# Redesigning a minibinder for Immunity protein 42

Our target was Immunity protein 42 from Bacteroidales, or possibly one domain of it: MIIGDPYKFAFWIDIVPEWNDDDSTWINGIFCLCINGKIYPCVATSTLNSEIPILLDGWYRYSMPCENEVLFQASKMDAVKNLLEITFPANGSEDYRYKLSTPTIEDNDVYSFVLDHNDEVRILVVTASYDNNSLEIDETKIDEITIRKSEMRSMISELDSFYQRMISNKQQCD

We began with this 63-residue minibinder: NRIEREALITLRYFPGLSEEKIEKILAAFRRYIEENPDLSPGGYRDALAVLKEAVKEIEKEDR

A model of the two together, with the target as the first chain:
């Protein structure tokens, strides 16, 4: 299932029945970001009833997308460097108000962020690995897209609805 | 603790899971993490595996 436009911004979500035991509490499948016709990360196994709740909780807890004109206007390199420091600081408290990526996506070296300015959201994604407890940023590994704020909100609502149906269907098959 | 927070979020989205049961699962999760100091704290896959074992332990107690 694709939520959004995979040539702009989308969530790719599929339950993979072959990766699940019938009596397991856990639902495994695919959960990826599609940005500019590319998939982030490449294929990885996700636990959907962990990854999706973590995204939704962050979205609602922080009333995302969060406004930031400075980072919205910044170069992609400066924006990513600052967003990584805000989200995963070497010193100080973590601040997840801009974090779009979920833990399995991050375990696959992909970090993604969302910023609001006026009626638009800036979505950034970087592929980066840790070296000496810091992420090494290569500008050629940064991608971005801007979409309407209403499009983003609609996609989150659809993701929430998909999750509710997924959980309801699992309870019925018990 | 980021890993524990993510575990709590995961458990709160489970349908019909009481706060008492969530607390029991988190206590088992913390114990497993403490008893296995070789687990990478930066690896979500390892933390999720521990959470799955903690859930399984508490589900067995309810039978």

The site was largely helical. The binder's helix 1 lay along the target's Ser50, Pro53 and Ile54, reaching toward Tyr163, while its helix 4 ran from the target's Asp107 and Pro103 to the loop residues Thr47 and Trp26. Every structure and outcome here was computed rather than measured, and could be mistaken.

## E6Y/L51I/K52D

The binder's Glu6, in helix 1, rested against the target's Ile54 and Pro103. Its Leu51 and Lys52, in helix 4, lay on the target's Trp26, with Lys52 also hydrogen-bonded to Thr47.

My prediction was that E6Y/L51I/K52D weakened binding, so the starting design remained the current lead. No reliable pose emerged. Short, acidic aspartate may have been a poor substitute for lysine's long arm, but any of these replacements could have been responsible.

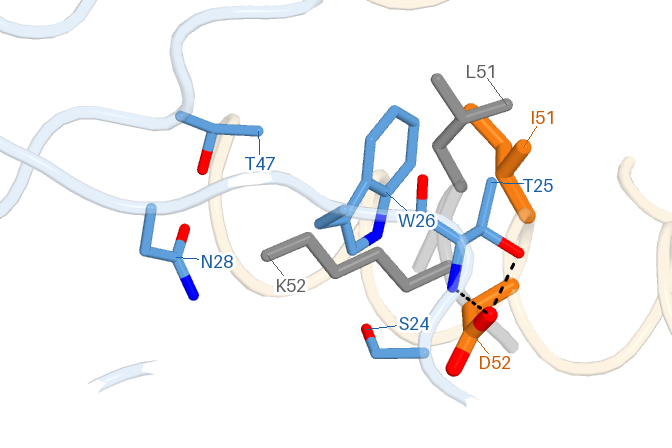
K52D and L51I near the target's Trp26 and Thr47, with old side chains gray, new ones orange and target residues blue. Dashes in these pictures mark polar contacts in a single prediction; the description keeps to bonds found in a majority of the models.

## L51K/E59Q

This step replaced the binder's Leu51, on the target's Trp26, and its Glu59, farther along helix 4 and hydrogen-bonded to the target's Thr25.

L51K/E59Q likely disfavored complex formation strongly, and was dropped. The binder could not be placed with confidence. I suspected the charge introduced at a hydrophobic contact, though neither replacement was tested alone.

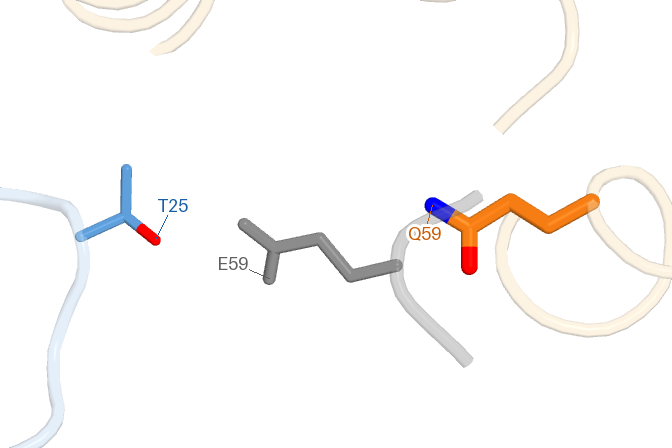
E59Q beside the target's Thr25, with the variant overlaid on the earlier design's pose.

## Y13I/L51F/K52R

The binder's Tyr13, in helix 1, touched the target's Pro53 and Tyr163, making a backbone hydrogen bond with the latter. It changed together with Leu51 and Lys52, which covered the target's Trp26.

Predicted affinity fell far below the current lead's, and we kept none of these replacements. With the pose again uncertain, there were no contacts to explain the decline.

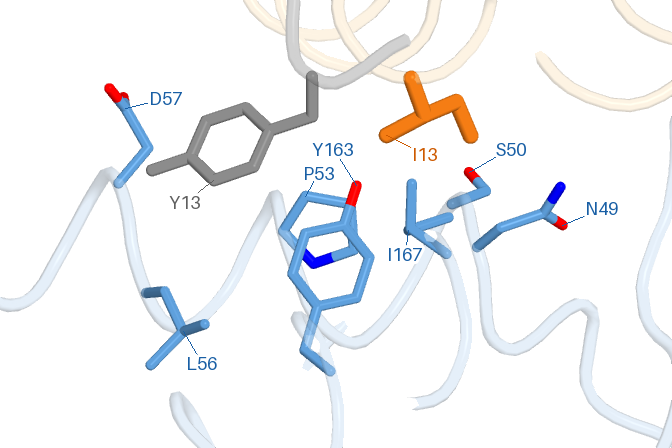
Y13I near the target's Pro53, Leu56 and Tyr163.

## Y44W

In helix 4, the binder's Tyr44 hydrogen-bonded to the target's Ser50, leaned on Ile54 and Pro103, and made a backbone hydrogen bond with Asp107.

The modeled complex suggested that Y44W tightened binding, and it became the current lead. Tryptophan kept the target's Pro103 and Asp107 but lost Ser50 and Ile54. The contacts alone did not explain the gain; perhaps the broader ring covered the proline better.

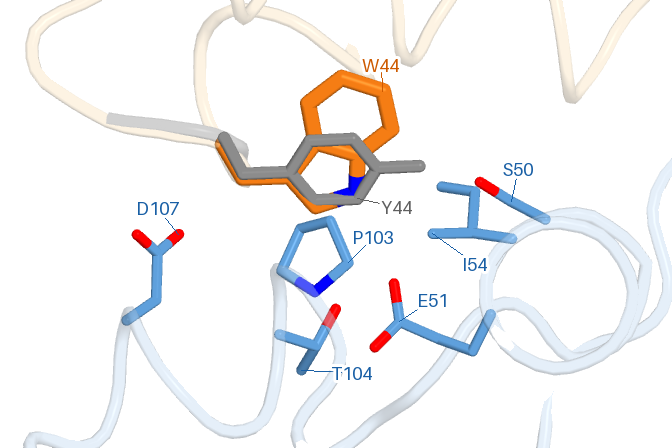
Y44W among the target's Ser50, Ile54, Pro103 and Asp107.

## Y13N/W44Y

The binder's Tyr13 now touched the target's Pro53, Asp57 and Tyr163, while its Trp44 met Pro103 and Asp107.

I expected Y13N/W44Y to weaken binding greatly, and the current lead stood. Tyr44 recovered its bond to the target's Ser50, but Asn13 reached only Pro53. Losing the aromatic ring at position 13 probably added to the cost of undoing Y44W.

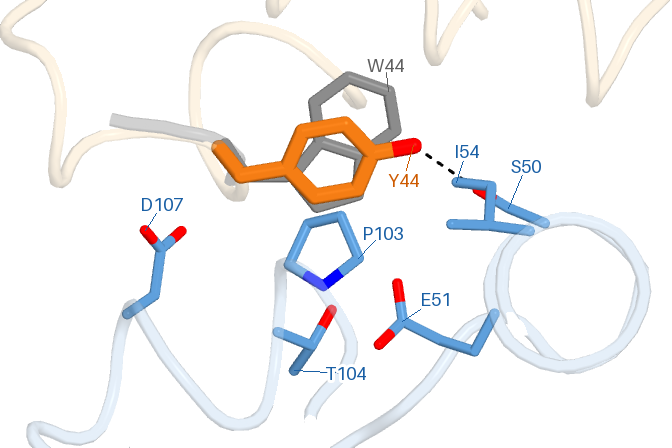
W44Y near the target's Ser50, Pro103 and Asp107.

## R2G/R45L

Early in helix 1, the binder's Arg2 lay against the target's Phe88 and Tyr96, hydrogen-bonding to Tyr96 and forming a salt bridge with Glu106. Its Arg45, in helix 4, made a backbone hydrogen bond with the target's Asp107.

R2G/R45L likely disfavored complex formation, so we set it aside. Leu45 kept that bond and nestled against Asp107, but Gly2 only grazed the target's Glu94, and the binder's Leu48 left the target's Thr47. Losing Arg2's side chain seemed the likelier cause.

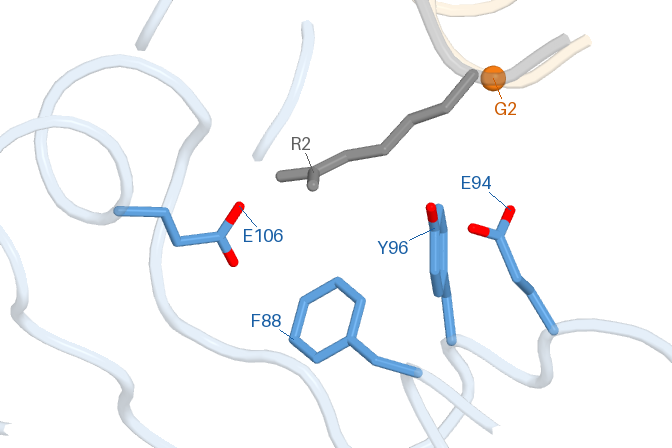
R2G near the target's Phe88, Glu94, Tyr96 and Glu106.

## L48F

The binder's Leu48 sat in helix 4 against the target's Thr47.

For L48F, the affinity prediction was a steep decline, and leucine stayed. Phenylalanine touched more of the target, meeting Trp26, Thr47 and Ser50, yet the binder's Lys52 lost its hydrogen bond to Thr47. The ring may have crowded its neighbors.

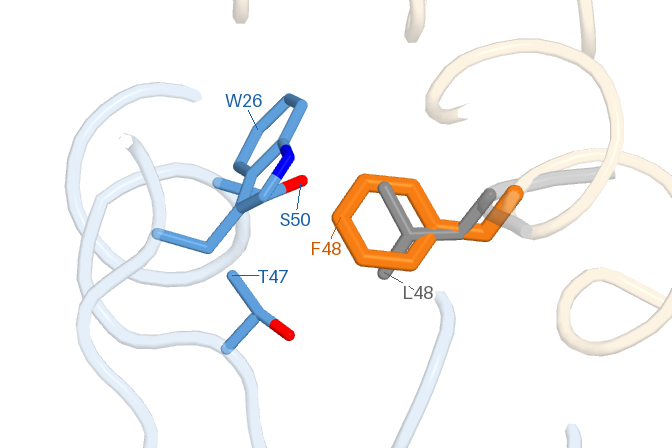
L48F beside the target's Trp26, Thr47 and Ser50.

## P15R

In the loop after helix 1, the binder's Pro15 rested on the target's Ile167 and Gln171.

Modeling suggested that P15R loosened binding considerably, so it was discarded. No dependable pose resulted. Proline may have both stiffened the loop and offered a compact nonpolar surface, neither of which arginine would do well.

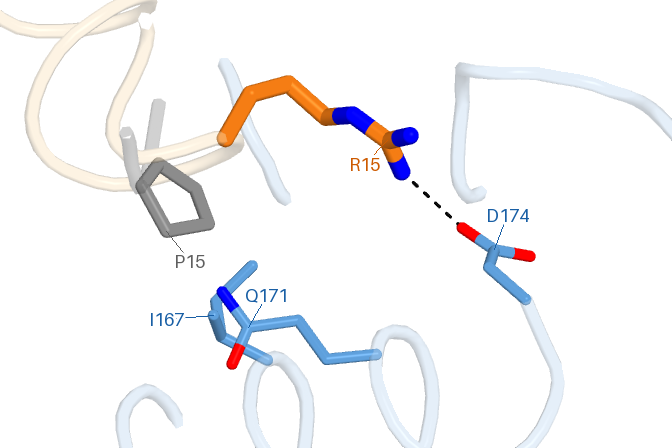
P15R near the target's Ile167, Gln171 and Asp174.

## E6W

The binder's Glu6 touched the target's Ile54 and Pro103, with its negative charge close to that of the target's Glu106.

My prediction for E6W was much weaker binding, and the current lead held. The complex had no convincing arrangement. As perhaps with tyrosine earlier, a large ring may not have fitted here.

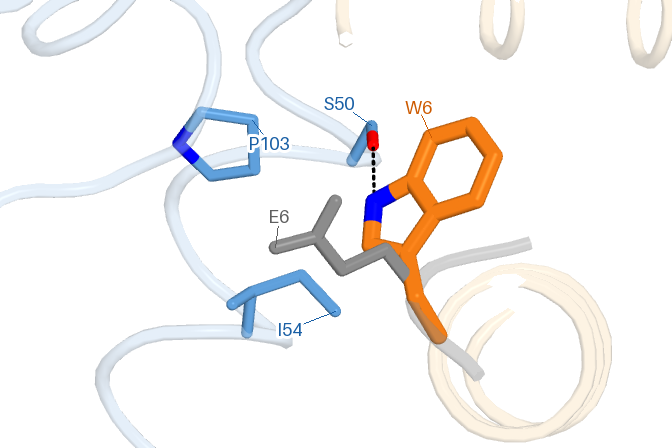
E6W near the target's Ser50, Ile54 and Pro103.

## E6N

This step replaced the same binder glutamate, between the target's Ile54 and Pro103 and near Glu106.

E6N likely favored complex formation, and we carried it forward. Asn6 touched only the target's Ile54. Elsewhere, the binder's Arg5 lost both a like-charge encounter with the target's Arg61 and a hydrogen bond to Tyr62. I inferred that asparagine relieved repulsion without tryptophan's bulk.

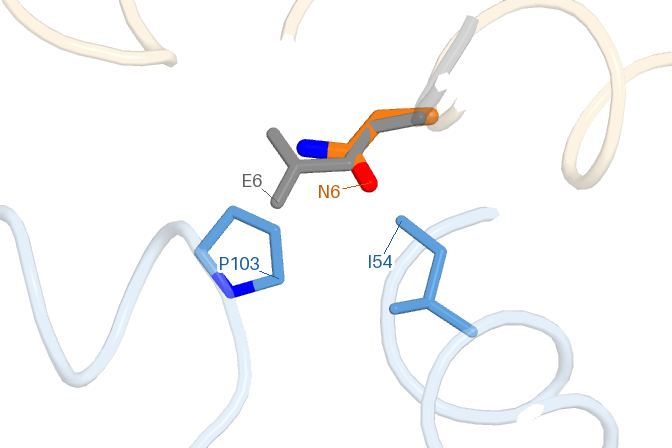
E6N beside the target's Ile54 and Pro103.

## T10V/G43K/E59D

The binder's Thr10, in helix 1, touched the target's Trp26 and hydrogen-bonded to Ser50. Its loop residue Gly43 only brushed the target's Asp107, and its Glu59 hydrogen-bonded to the target's Thr25.

Predicted affinity improved, making T10V/G43K/E59D the current lead. Val10 nestled among the target's Trp26, Ser50 and Ile54. Lys43 lay along Asp107 and hydrogen-bonded to its backbone, while Asp59 scarcely reached Thr25.

The binder's Trp44 also gained the target's Ile54 and a hydrogen bond to Ser50, and its Leu48 reached Trp26, though its Tyr13 lost the backbone bond with Tyr163. Better nonpolar packing and the lysine's reach were both plausible reasons, but could not be separated.

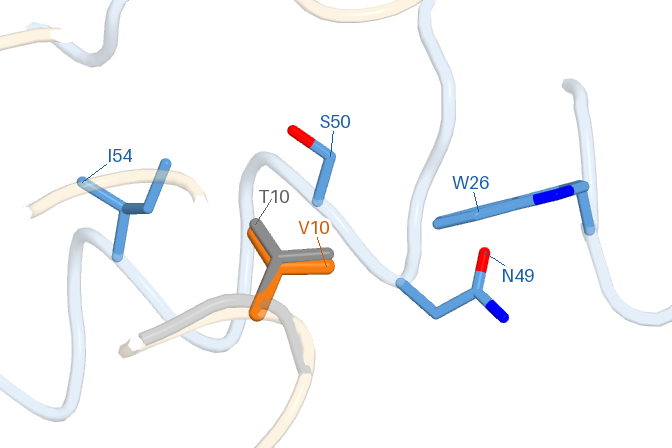
T10V among the target's Trp26, Ser50 and Ile54.

## Y13I/D59N

The binder's Tyr13 now lay across the target's Pro53, Leu56 and Tyr163, while its Asp59 hardly touched Thr25.

The modeled complex pointed to far looser binding for Y13I/D59N, which we left behind. Ile13 met only the target's Asn49 and Pro53, and Asn59 had no lasting contact. The binder's Arg2 gained packing against the target's Tyr96, but its Leu48 lost Trp26. Isoleucine probably lacked tyrosine's reach, although position 13 never changed alone.

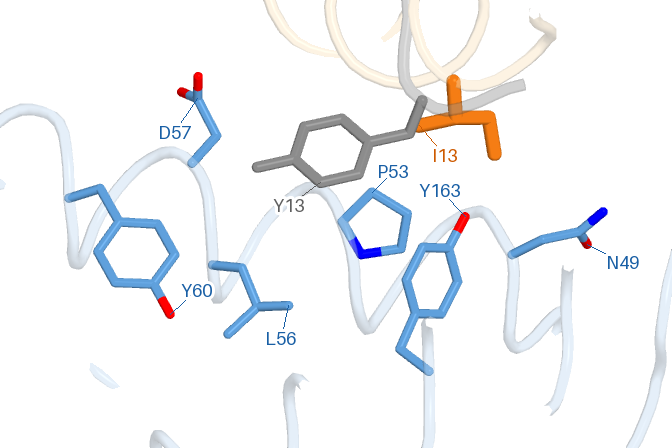
Y13I near the target's Asn49, Pro53, Leu56 and Tyr163.

## S40A/P41T

The binder's Ser40 and Pro41, in helix 3, had no persistent contact with the target.

I expected S40A/P41T to strengthen binding, and it became the current lead. Neither new residue engaged the target, and the binder's Trp44 lost the target's Ile54, so the contacts offered no explanation. A subtle change in the binder's backbone was one possibility.

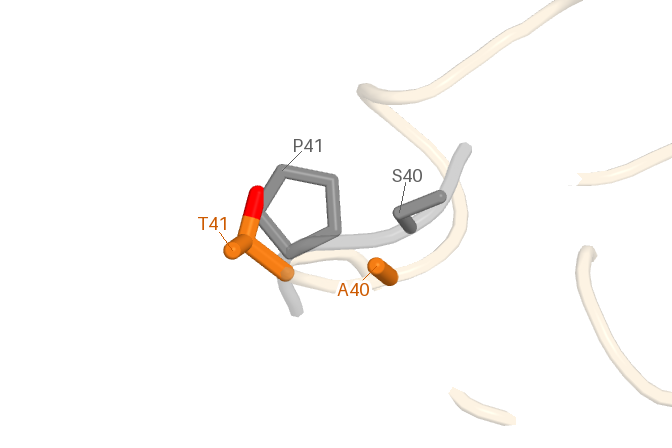
S40A and P41T, with no target residue near enough to show.

## W44M

The binder's Trp44 hydrogen-bonded to the target's Ser50, covered Pro103 and kept its backbone bond with Asp107.

W44M likely disfavored complex formation heavily, so tryptophan stayed. Methionine retained the target's Pro103 and Asp107 but lost Ser50, while the binder's Phe14 picked up the target's Thr25. Since tryptophan had first been favored without the Ser50 bond, I suspected the missing ring mattered too.

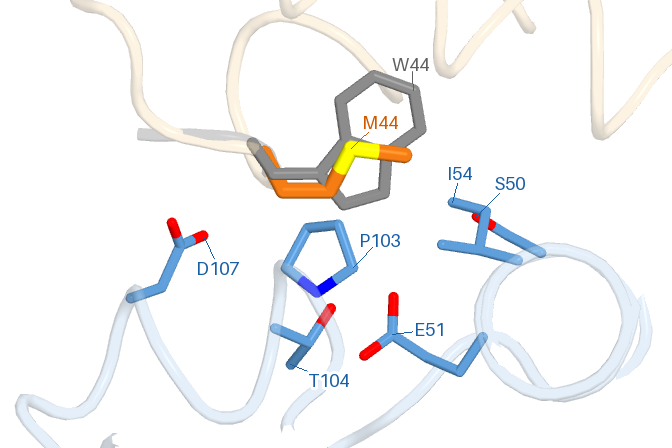
W44M near the target's Ser50, Pro103 and Asp107.

## L17M/R45A

The binder's loop residue Leu17 made no regular target contact, and its Arg45 had a backbone bond with the target's Asp107.

Predicted affinity was about level with the current lead's, and L17M/R45A was not adopted. Met17 stayed off the interface and Ala45 kept the bond, which presumably needed no particular side chain. The binder's Lys43 lost its own bond to Asp107, at no evident net cost.

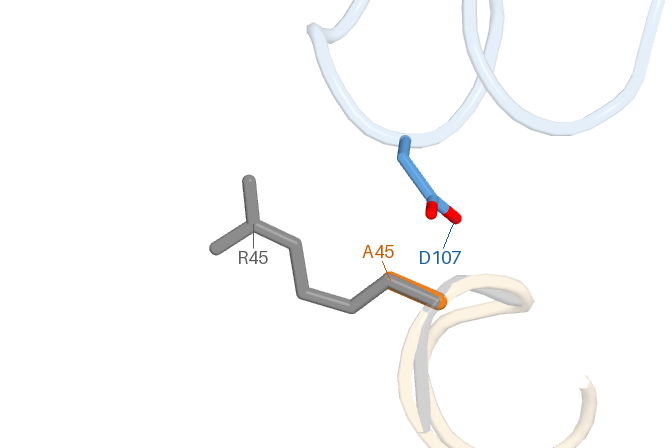
R45A beside the target's Asp107.

## E57Q

In helix 4, the binder's Glu57 had no sustained contact with the target.

Modeling suggested that E57Q left binding essentially unchanged, so glutamate stayed. Glutamine also remained clear of the target, though the binder's Lys52 gained packing against the target's Thr47. This charge apparently mattered little.

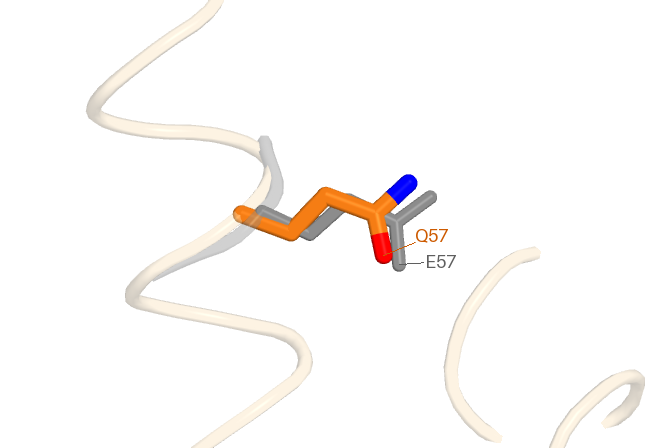
E57Q, with no target residue within drawing range.

## I58V

Next door, the binder's Ile58 likewise lay off the interface.

My prediction was that I58V made no appreciable difference to binding, and we kept isoleucine. Valine formed no steady target contact either, and the fold presumably tolerated the smaller side chain.

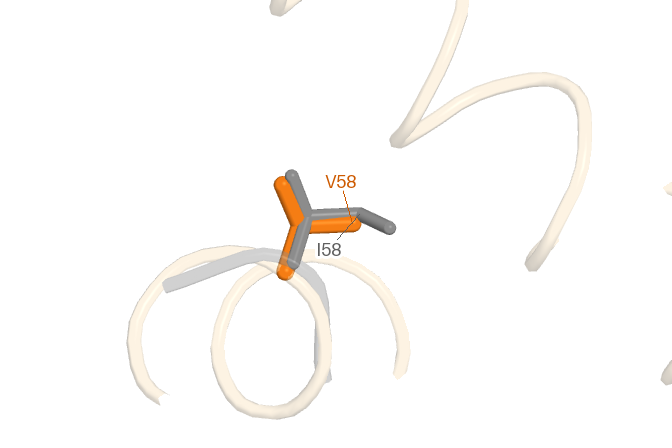
I58V, with no target residue close enough to appear.

## L8E/R45A

The binder's Leu8, in helix 1, had no lasting target contact, while its Arg45 made the backbone bond with the target's Asp107.

L8E/R45A likely left complex formation about the same, and the current lead remained. Glu8 did not engage the target, and Ala45 again preserved the bond, suggesting that the arginine side chain was dispensable.

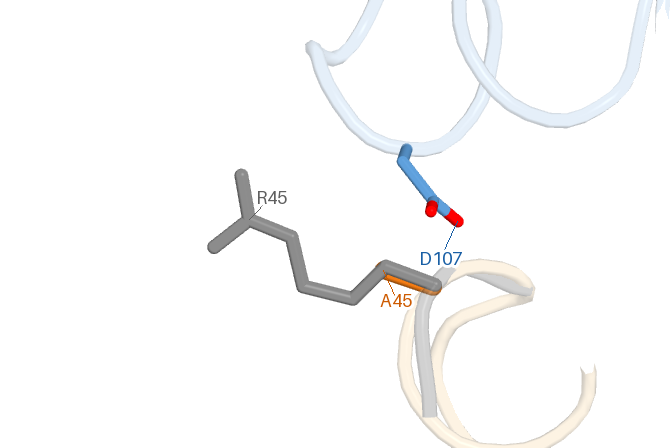
R45A next to the target's Asp107.

## The resulting design

The best design carried E6N/T10V/S40A/P41T/G43K/Y44W/E59D. It had a confidently modeled interface and was predicted to bind far better than the starting design.

Its sequence was: NRIERNALIVLRYFPGLSEEKIEKILAAFRRYIEENPDLATGKWRDALAVLKEAVKEIDKEDR

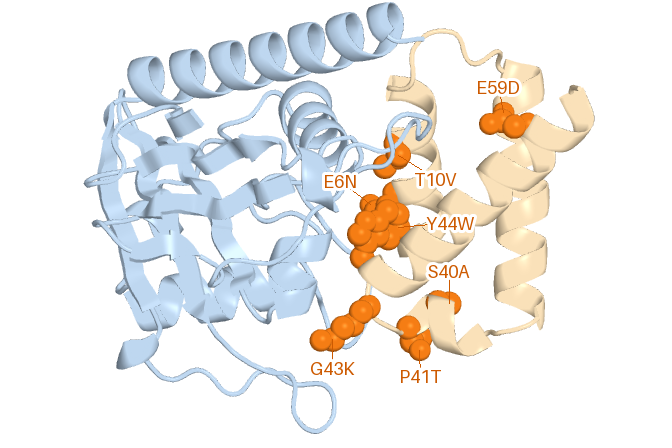
The whole final complex, with the target pale blue, the binder pale orange and side chains that differ from the start as orange spheres.

## What this target wanted from a binder

The predictions favored a small, neutral Asn6 against the target's Ile54, a compact Pro15 on Ile167 and Gln171, a broad Trp44 over Pro103, and a moderately sized Leu48 by Thr47. Those preferences came from single replacements.

With less direct evidence, they favored the binder's long, basic Arg2 near the target's Glu94 and Tyr96, its aromatic Tyr13 across Pro53 and Tyr163, and its Lys43 along Asp107. The binder's Ile9 and Val10 supplied nonpolar packing at the target's Ile54, while its Val10, Phe14, Leu48, Leu51, Val55 and the arm of Lys52 surrounded the target's Trp26. Binder positions 8, 17, 45, 57 and 58 appeared tolerant of the replacements tried.

The predictions argued against large rings at binder positions 6 and 48, a negative charge at 6, arginine at 15, and giving up the ring at 44 or, probably, at 13. Touching more of the target did not by itself improve predicted binding; each side chain seemed to need the size and charge that suited its place.